# Tuning a nanobody against an insect glutathione transferase

How can a binder cover exposed hydrocarbon while satisfying the charged and polar groups beside it? A largely helical site on a glutathione transferase from Endopterygota posed this problem, mixing valine, leucine and isoleucine with acids, bases and amides.

Target sequence: MPMGQMPVLEVDGKRVHQSLAMCRYVAKQINLAGDNPLEALQIDAIVDTINDFRLKIAIVAYEPDDMVKEKKMITLNNEVIPFYLTKLNVIAKENNGHLVLGKPTWADVYFAGILDYLNYLTKTNLLENFPNLQEVVNKVLDNENIKAYIAKRPITEV

Starting nanobody: QVQLVESGGALVQPGGSLRLSCAASGFTIGTYYMRWYRQAPGKEREWVAAIGIGGISITYEDSVKGRFTISRDDARNTVYLQMNSLKPEDTAVYYCAAERLVFDFDSDEFLFYKHWGQGTQVTVSS

Predicted complex (target, then binder):
């Protein structure tokens, strides 16, 4: 596996940057990128929080030393995961089932899209006890315009 | 093998009731958005009801509101559609679908997974 033979954190960091560029491009095409530069900044800020959470999970999941990994998993499960998910769940409640601006944005789509990866890395169903975050994901999947656009988007290299 | 199998379709009289089941195998429905669709003879397939992850986002097409109830039992890996006060217009093949959005980091694209069942026939006639 190419990913398993490289420094995971460096590869994951570069991949996240490329993925966000693709997401922003798509978001502009379907009106999910905010209505002005201030809104775009607010969307980026919440996406940065989501990516910080992803990185903290990835650091532990790809730790090569089994003893260090076990100790880090305790802190991840007992402190890091509850901190981020509780914070994001409150944000989702305050934003009517969205992660920012009280309306659909690409932050919602990105969060919904990486959840499967995060569940895999943590070996858990992360949103089991977070109903407002479940609502974020559900609203993305209920949005036929978003799904139709994603399904029709060509695979384009930058 | 990912599979959805609907059951419970039957011939009923107007005003009758049916309960449809959709059993999943090869995957767990707990992280999937679940929908029922129907397709009447000569018509396009249309959505009927949806139930979100955690059972907290439930929606219905207008013509079935108050008559149909969607539910999920994640422990049994099954989704249900309780249909009451059936009308001839409800005659259709009913399909279950499981939906999931995934970002694939290998391809740098969002993938929309939709798994369909084979359908179960509901016929409402006098």
């Amino acid at each position: 596996m190419p990913m398993g033979q490289m420094p995971v954190l460096e590869v994951d960091g570069k991949r996240v940057h490329q993925s966000l560029a693709m997401c922003r491009y798509v978001a502009k095409q379907i009106n999910l990128a905010g209505d002005n530069p201030l809104e775009a900044l607010q969307i980026d800020a919440i996406v940065d929080t989501i990516n910080d959470f992803r990185l903290k999970i990835a650091i532990v999941a790809y730790e090569p030393d089994d003893m260090v990994k076990e100790k880090k998993m305790i802190t991840l499960n007992n402190e890091v995961i509850p901190f981020y998910l509780t914070k994001l769940n409150v944000i989702a409640k305050e934003n009517n089932g969205h992660l920012v601006l009280g309306k659909p944005t690409w932050a919602d789509v990105y969060f919904a899209g990486i959840l499967d990866y995060l569940n895999y890395l943590t070996k858990t169903n992360l949103l089991e006890n977070f109903p407002n975050l479940q609502e974020v994901v559900n609203k993305v999947l209920d949005n036929e315009n978003i799904k139709a656009y994603i399904a029709k988007r060509p695979i384009t290299e930058v | 093998q990912v599979q959805l199998v609907e059951s419970g379709g039957a011939l009923v009289q107007p005003g009758g009731s049916l309960r449809l089941s959709c059993a999943a195998s090869g995957f767990t429905i707990g992280t999937y958005y679940m929908r029922w669709y129907r397709q009447a003879p000569g018509k396009e397939r249309e959505w009927v009801a949806a139930i979100g992850i955690g059972g907290i986002s439930i929606t219905y097409e207008d013509s079935v509101k108050g008559r149909f109830t969607i539910s999920r039992d994640d422990a049994r890996n099954t989704v249900y559609l309780q249909m009451n006060s059936l009308k001839p217009e409800d005659t259709a093949v009913y399909y279950c679908a499981a939906e999931r959005l995934v970002f694939d980091f290998d391809s740098d694209e969002f993938l929309f997974y939709k798994h369909w069942g084979q359908g179960t026939q509901v016929t409402v006639s006098s």

All structures and binding outcomes here were predicted by computer, not measured. Numbering runs sequentially along each chain, without an antibody scheme. Each mutant was built from and compared with the incumbent, the best design so far.

## R35Y, I53H and F110V

The nanobody's Arg35 formed salt bridges with target Asp142 and Glu144, Ile53 touched target Gln134, and Phe110 lay against target Cys23, Val109, Tyr110, Gly113 and Ile150. Replacing all three was predicted to diminish binding greatly. No reliable complex emerged, so new contacts were unknown, but lost charge pairing and reduced hydrophobic coverage were plausible causes.

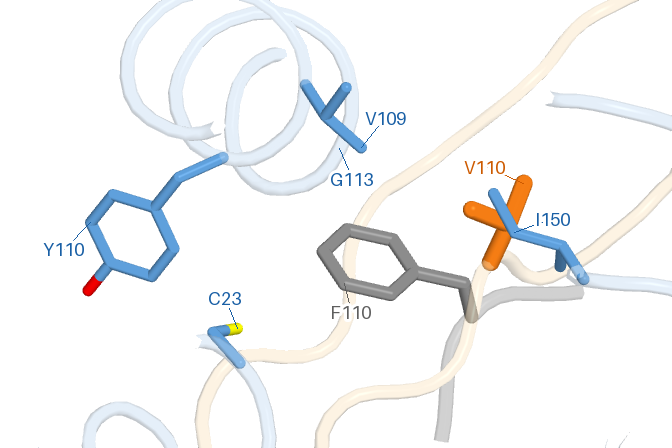
F110V overlaid on the incumbent's pose near Cys23, Val109 and Tyr110, with the old side chain gray, the new one orange and target residues blue. Dashes in these pictures mark polar contacts in a single prediction; a bond that most other predictions lack is treated as absent in the text.

## G30S, Y33R and D108G

In CDR1, Gly30 had no steady partner, while Tyr33 touched target Asn138 and Leu141 and hydrogen-bonded to Asp142. In CDR3, Asp108 hydrogen-bonded to target Ser19. Computed binding went down sharply, leaving the mutant's placement uncertain. Arginine may have substituted poorly for the ring, despite the nearby acid.

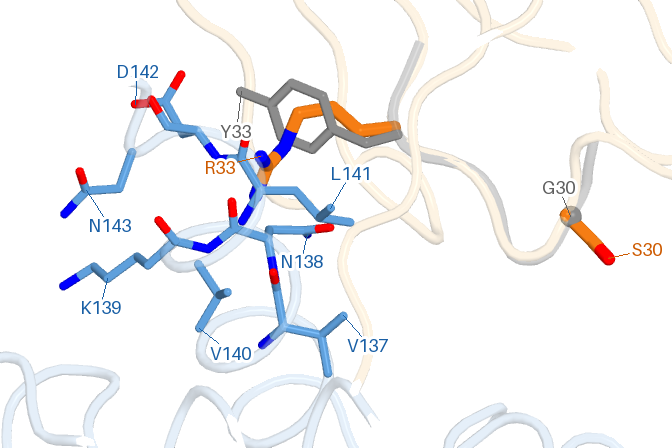
Y33R and G30S on the incumbent's pose, with target Asn138, Leu141 and Asp142.

## G52L, F105L and F112D

Gly52 grazed target Asn138, Phe105 met target Arg15, Arg54, Ile114 and Tyr117, and Phe112 rested on target Lys147. This mutant was expected to be a much weaker binder. It had no dependable structure, though removing aromatic surface probably cost more than any attraction between aspartate and lysine repaid.

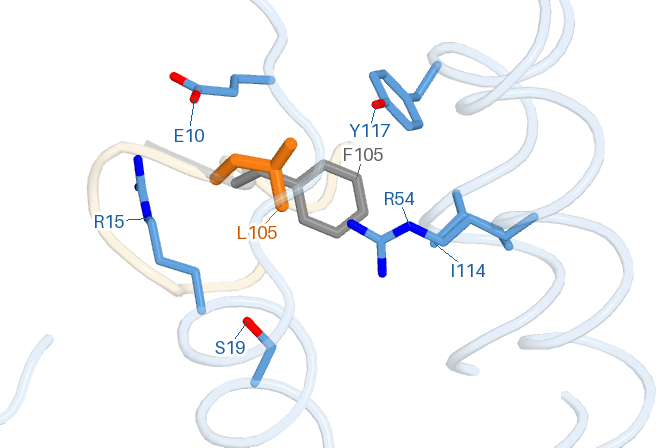
F105L with target Arg15, Arg54, Ile114 and Tyr117.

## G52T, V102L and F112L

Gly52 bordered target Asn138, Val102 touched target Asp116, and Phe112 covered target Lys147. These replacements were expected to hurt badly. The binding arrangement was unresolved; threonine may have crowded the glycine's position, or leucine may have missed the ring's reach.

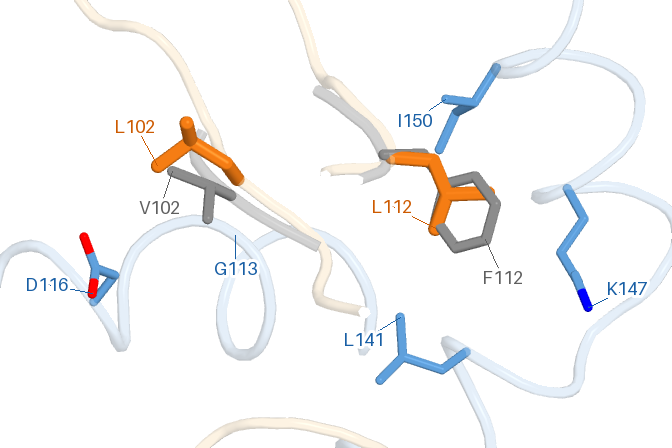
F112L and V102L with target Asp116, Leu141 and Lys147.

## I53Q, L101M and F103T

Ile53 contacted target Gln134, and Leu101 met target Gly113 and Ile150. Phe103 lay against target Ser19 and Gly113, sharing a backbone hydrogen bond with the latter. Computed binding fell steeply, with no trustworthy pose. Glycine exposes a helix's surface, and threonine was perhaps too small to cover it.

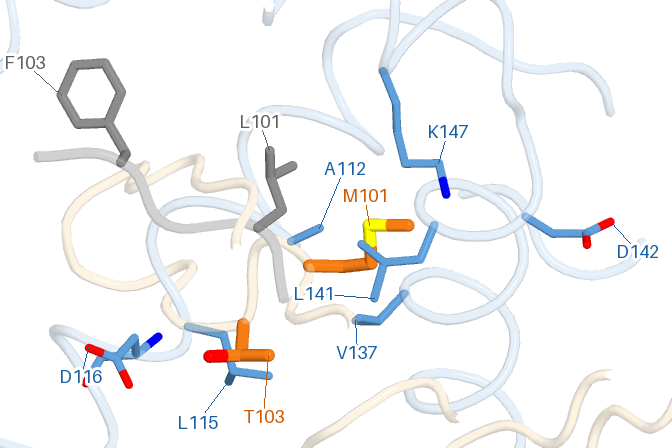
L101M and F103T on the incumbent's pose, with target Ala112, Asp116 and Leu141.

## Y33I, T59V and F105L

Tyr33 hydrogen-bonded to target Asp142, which Thr59 only brushed, while Phe105 reached target Arg54 and Ile114. A much weaker binder was expected. The mutant could not be placed reliably, but isoleucine lacks a hydroxyl and leucine a flat face, and either loss could have mattered.

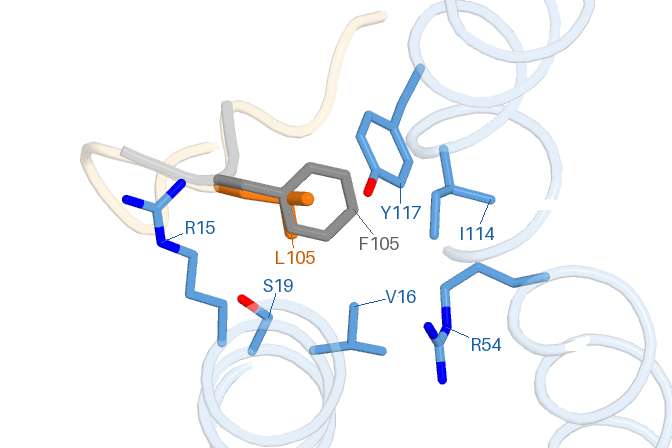
F105L with target Val16, Arg54 and Ile114.

## Y33H, D106Y and E109V

Tyr33 sat against target Leu141 and Asp142, Asp106 paired with target Arg15, and Glu109 skimmed target Arg153. The combination was predicted to diminish binding severely. Its contacts stayed unknown; shortening the ring or removing acids near arginines might have been responsible.

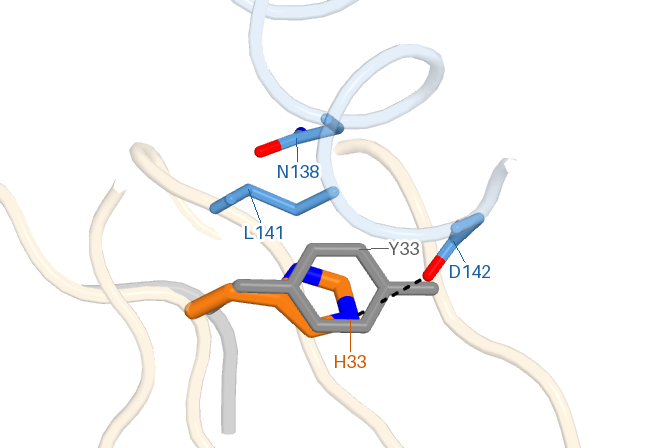
Y33H with target Asn138, Leu141 and Asp142.

## G30S, R100F and D108L

Gly30 lacked a steady contact, Arg100 formed a salt bridge with target Asp116, and Asp108 hydrogen-bonded to target Ser19. Computed binding went up, and this mutant became the incumbent.

The new side chains made only light contact: Ser30 with target Asn125, Phe100 with target Asp116 and Leu141, and Leu108 with target Arg15, Gln18, Ser19 and Met22. Elsewhere, the nanobody's Thr31 settled against target Asn125, and its Tyr32 hydrogen-bonded to target Asp116, which its Val102 no longer touched. Tyr32 may have compensated for the lost salt bridge, though no single replacement could be credited.

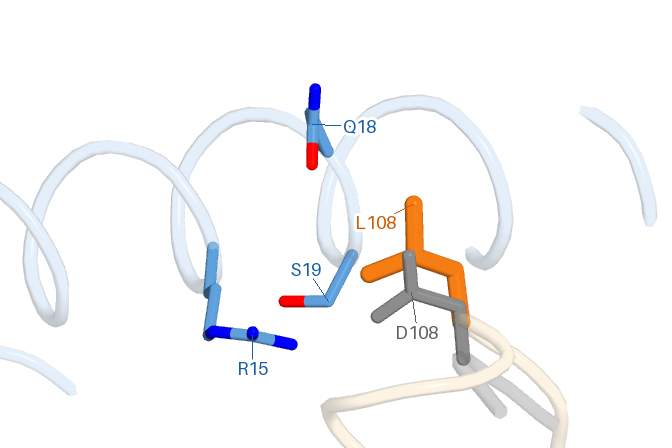
D108L with target Arg15, Gln18 and Ser19.

## G54N, S57Y and E109T

In CDR2, Gly54 grazed target Gln134 and Ser57 touched target Asn138, while Glu109 in CDR3 now leaned on target Arg153. The replacements were expected to hurt considerably.

Asn54 met target Gln134, and Tyr57 spread across target Asn138, Lys139 and Asp142, hydrogen-bonding to the last. The nanobody's Ile53 also gained packing against Asn138. However, Thr109 had no steady partner, and Ile56 left target Glu135. The added contacts did not explain the result; losing the acid beside Arg153 possibly contributed.

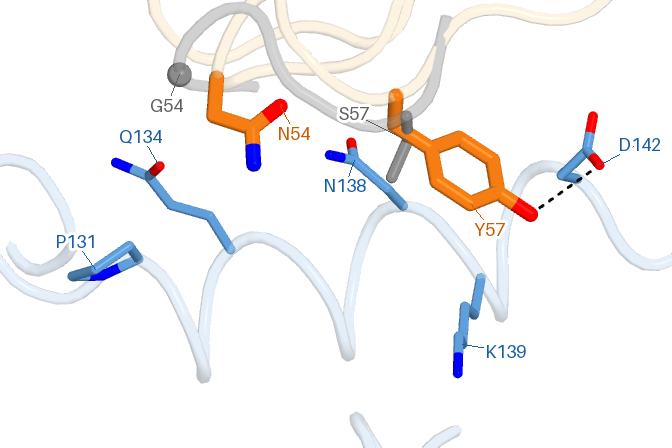
S57Y and G54N with target Gln134, Asn138, Lys139 and Asp142.

## I53L, L108R and F110L

Ile53 touched target Gln134 and Val137, Leu108 brushed target Arg15 and Met22, and Phe110 covered target Cys23, Val109, Tyr110 and Gly113. Computed binding dropped far below the incumbent's. Without a credible complex, repulsion from Arg15 and poorer filling by Leu110 remained conjectures.

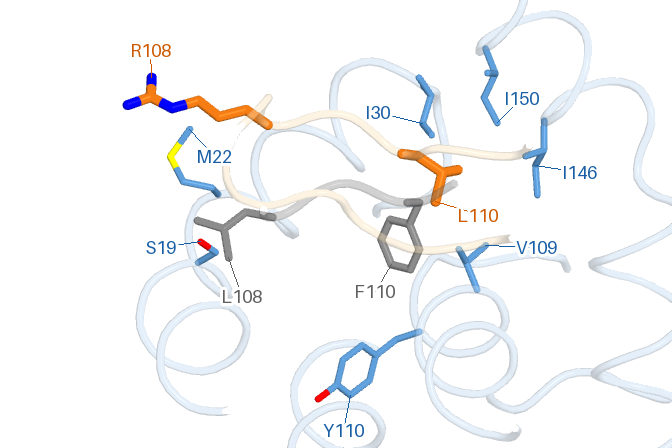
F110L and L108R with target Met22, Val109 and Tyr110.

## I56N, L101Y and F112D

Ile56 lay along target Gln134 and Glu135, Leu101 nestled among target Val109, Ala112, Gly113 and Ile150, and Phe112 spanned target Leu141 and Lys147. This mutant was expected to be a far weaker binder, and its pose was uncertain. Tyrosine may have been too bulky, or aspartate too polar beside Leu141.

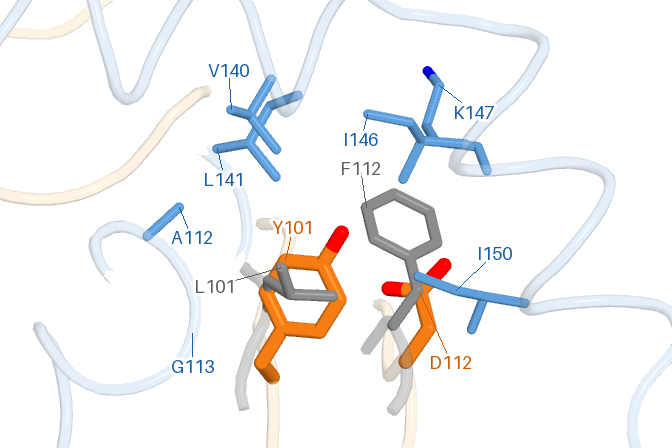
L101Y and F112D on the incumbent's pose, with target Ala112, Leu141 and Lys147.

## T59K, F103W and D106R

Thr59 skimmed target Asp142, Phe103 contacted target Ser19 and Cys23, and Asp106 paired with target Arg15. A large loss of binding was predicted, with no settled geometry. Tryptophan could have overfilled its space, and the charge reversal could have repelled Arg15.

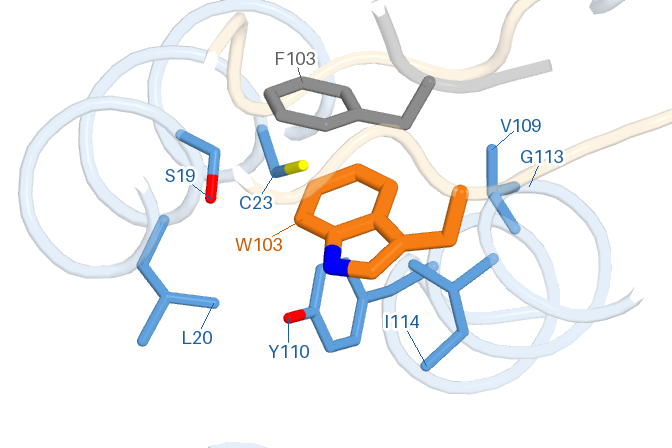
F103W on the incumbent's pose, with target Ser19, Cys23 and Gly113.

## T31I, F103L and E109D

Thr31 touched target Asn125, Phe103 met target Ser19 and Cys23, and Glu109 reached target Arg153. These replacements were predicted to diminish binding greatly. New contacts could not be assigned, but leucine and aspartate, while preserving chemical character, may have been too short.

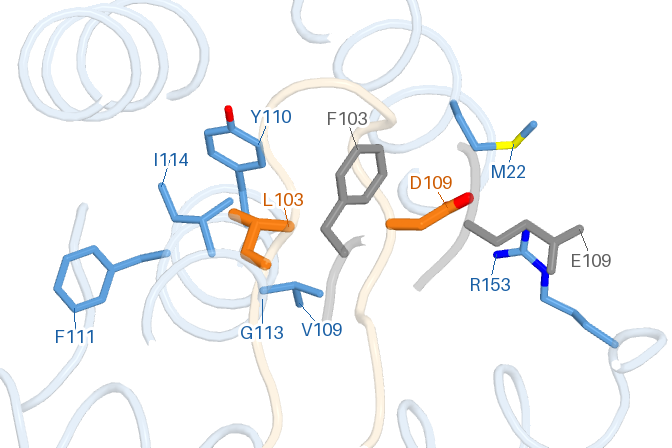
F103L and E109D on the incumbent's pose, with target Tyr110, Gly113 and Arg153.

## Y33M, T59H and L108D

Tyr33 engaged target Leu141 and Asp142, Thr59 bordered that same acid, and Leu108 lightly touched target Ser19 and Met22. Computed binding went down steeply, and no convincing pose appeared. The starting design had accommodated Asp108, so losing the tyrosine seemed a likelier cause.

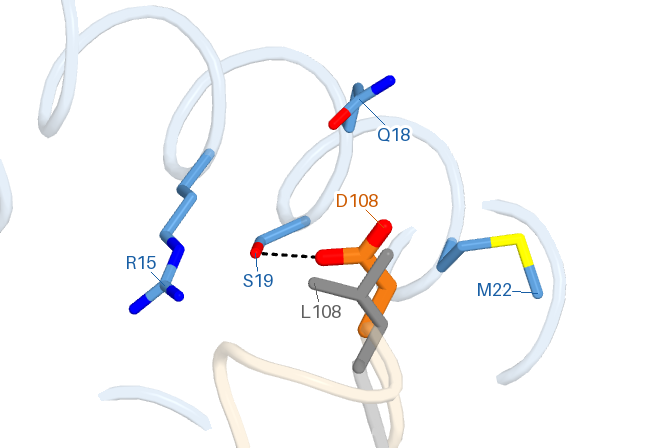
L108D with target Arg15, Ser19 and Met22.

## I56G, S107N and L111S

Ile56 contacted target Gln134 and Glu135, Ser107 had no steady partner, and Leu111 grazed target Ile150. Together the replacements were predicted to boost binding, and all were carried forward.

Gly56 brushed target Asn138, Asn107 remained unengaged, and Ser111 kept a faint contact with Ile150. The nanobody's Asp106 lost its salt bridge to target Arg15. These contacts did not account for the gain, although trimming peripheral hydrophobic side chains may have let the loops settle better.

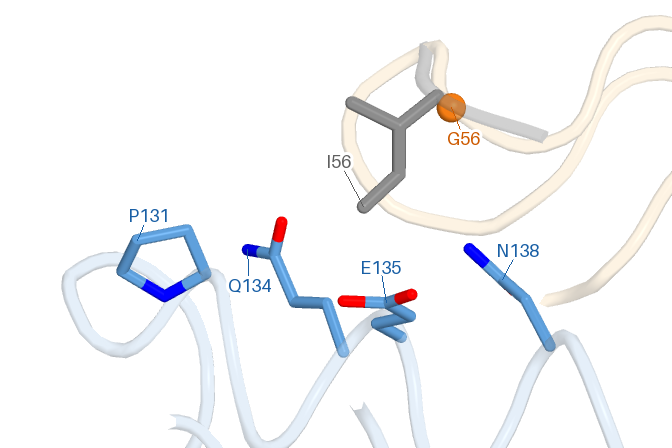
I56G with target Gln134, Glu135 and Asn138.

## Y33Q, G54Y and L101F

Tyr33 hydrogen-bonded to target Asp142, Gly54 skimmed target Gln134, and Leu101 fitted against target Val109, Ala112 and Gly113. The set was expected to hurt severely, and it yielded no reliable structure. Glutamine may have lacked the needed ring, or the new aromatics may have crowded the helices.

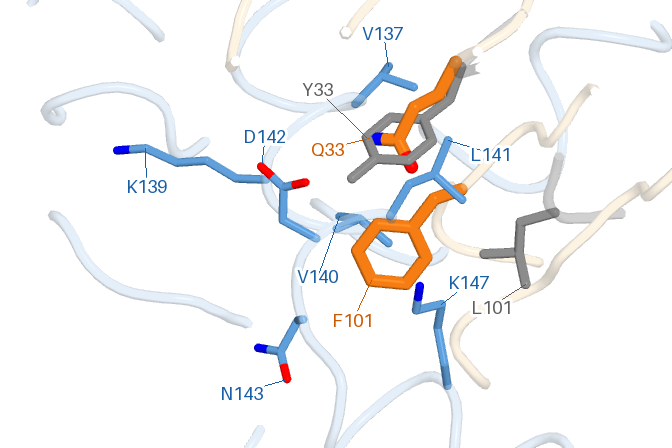
L101F and Y33Q on the incumbent's pose, with target Leu141, Asp142 and Lys147.

## What this target wants from a binder

The best design carried G30S, I56G, R100F, S107N, D108L and L111S. It was expected to be a much stronger binder than the start, and its interface was modelled with confidence.

Final sequence: QVQLVESGGALVQPGGSLRLSCAASGFTISTYYMRWYRQAPGKEREWVAAIGIGGGSITYEDSVKGRFTISRDDARNTVYLQMNSLKPEDTAVYYCAAEFLVFDFDNLEFSFYKHWGQGTQVTVSS

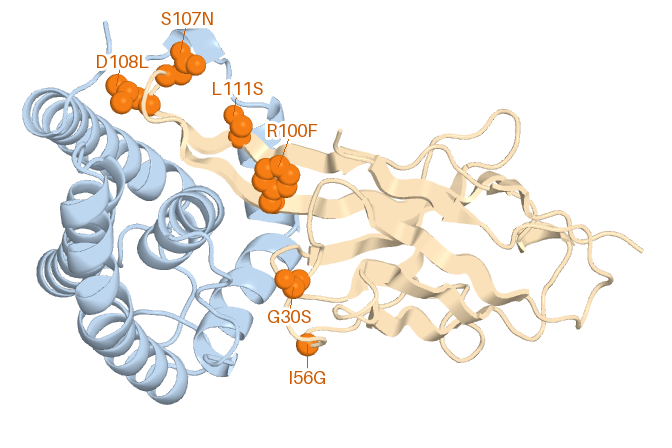
The final complex, with the target pale blue, the nanobody pale orange and side chains differing from the start as orange spheres.

The predictions favored a hydrophobic CDR3. Leu101, Phe103 and Phe110 surrounded target Gly113, with Phe103 also bonding to its backbone. Phe105 covered target Val16, Arg54 and Ile114, and Phe112 lay across target Leu141 and Lys147.

Around this core, they favored matched polar groups: Tyr32 and Tyr33 hydrogen-bonding to target Asp116 and Asp142, and Arg35 and Glu109 pairing with target Glu144 and Arg153, respectively. Ile53 supplied an aliphatic contact with target Gln134 and Val137.

They disfavored every mutant that replaced Tyr33, Leu101 or those phenylalanines, even conservatively, although grouped replacements left individual blame uncertain. Predicted gains came from sets that spared these residues, even at the cost of the salt bridges from nanobody positions 100 and 106.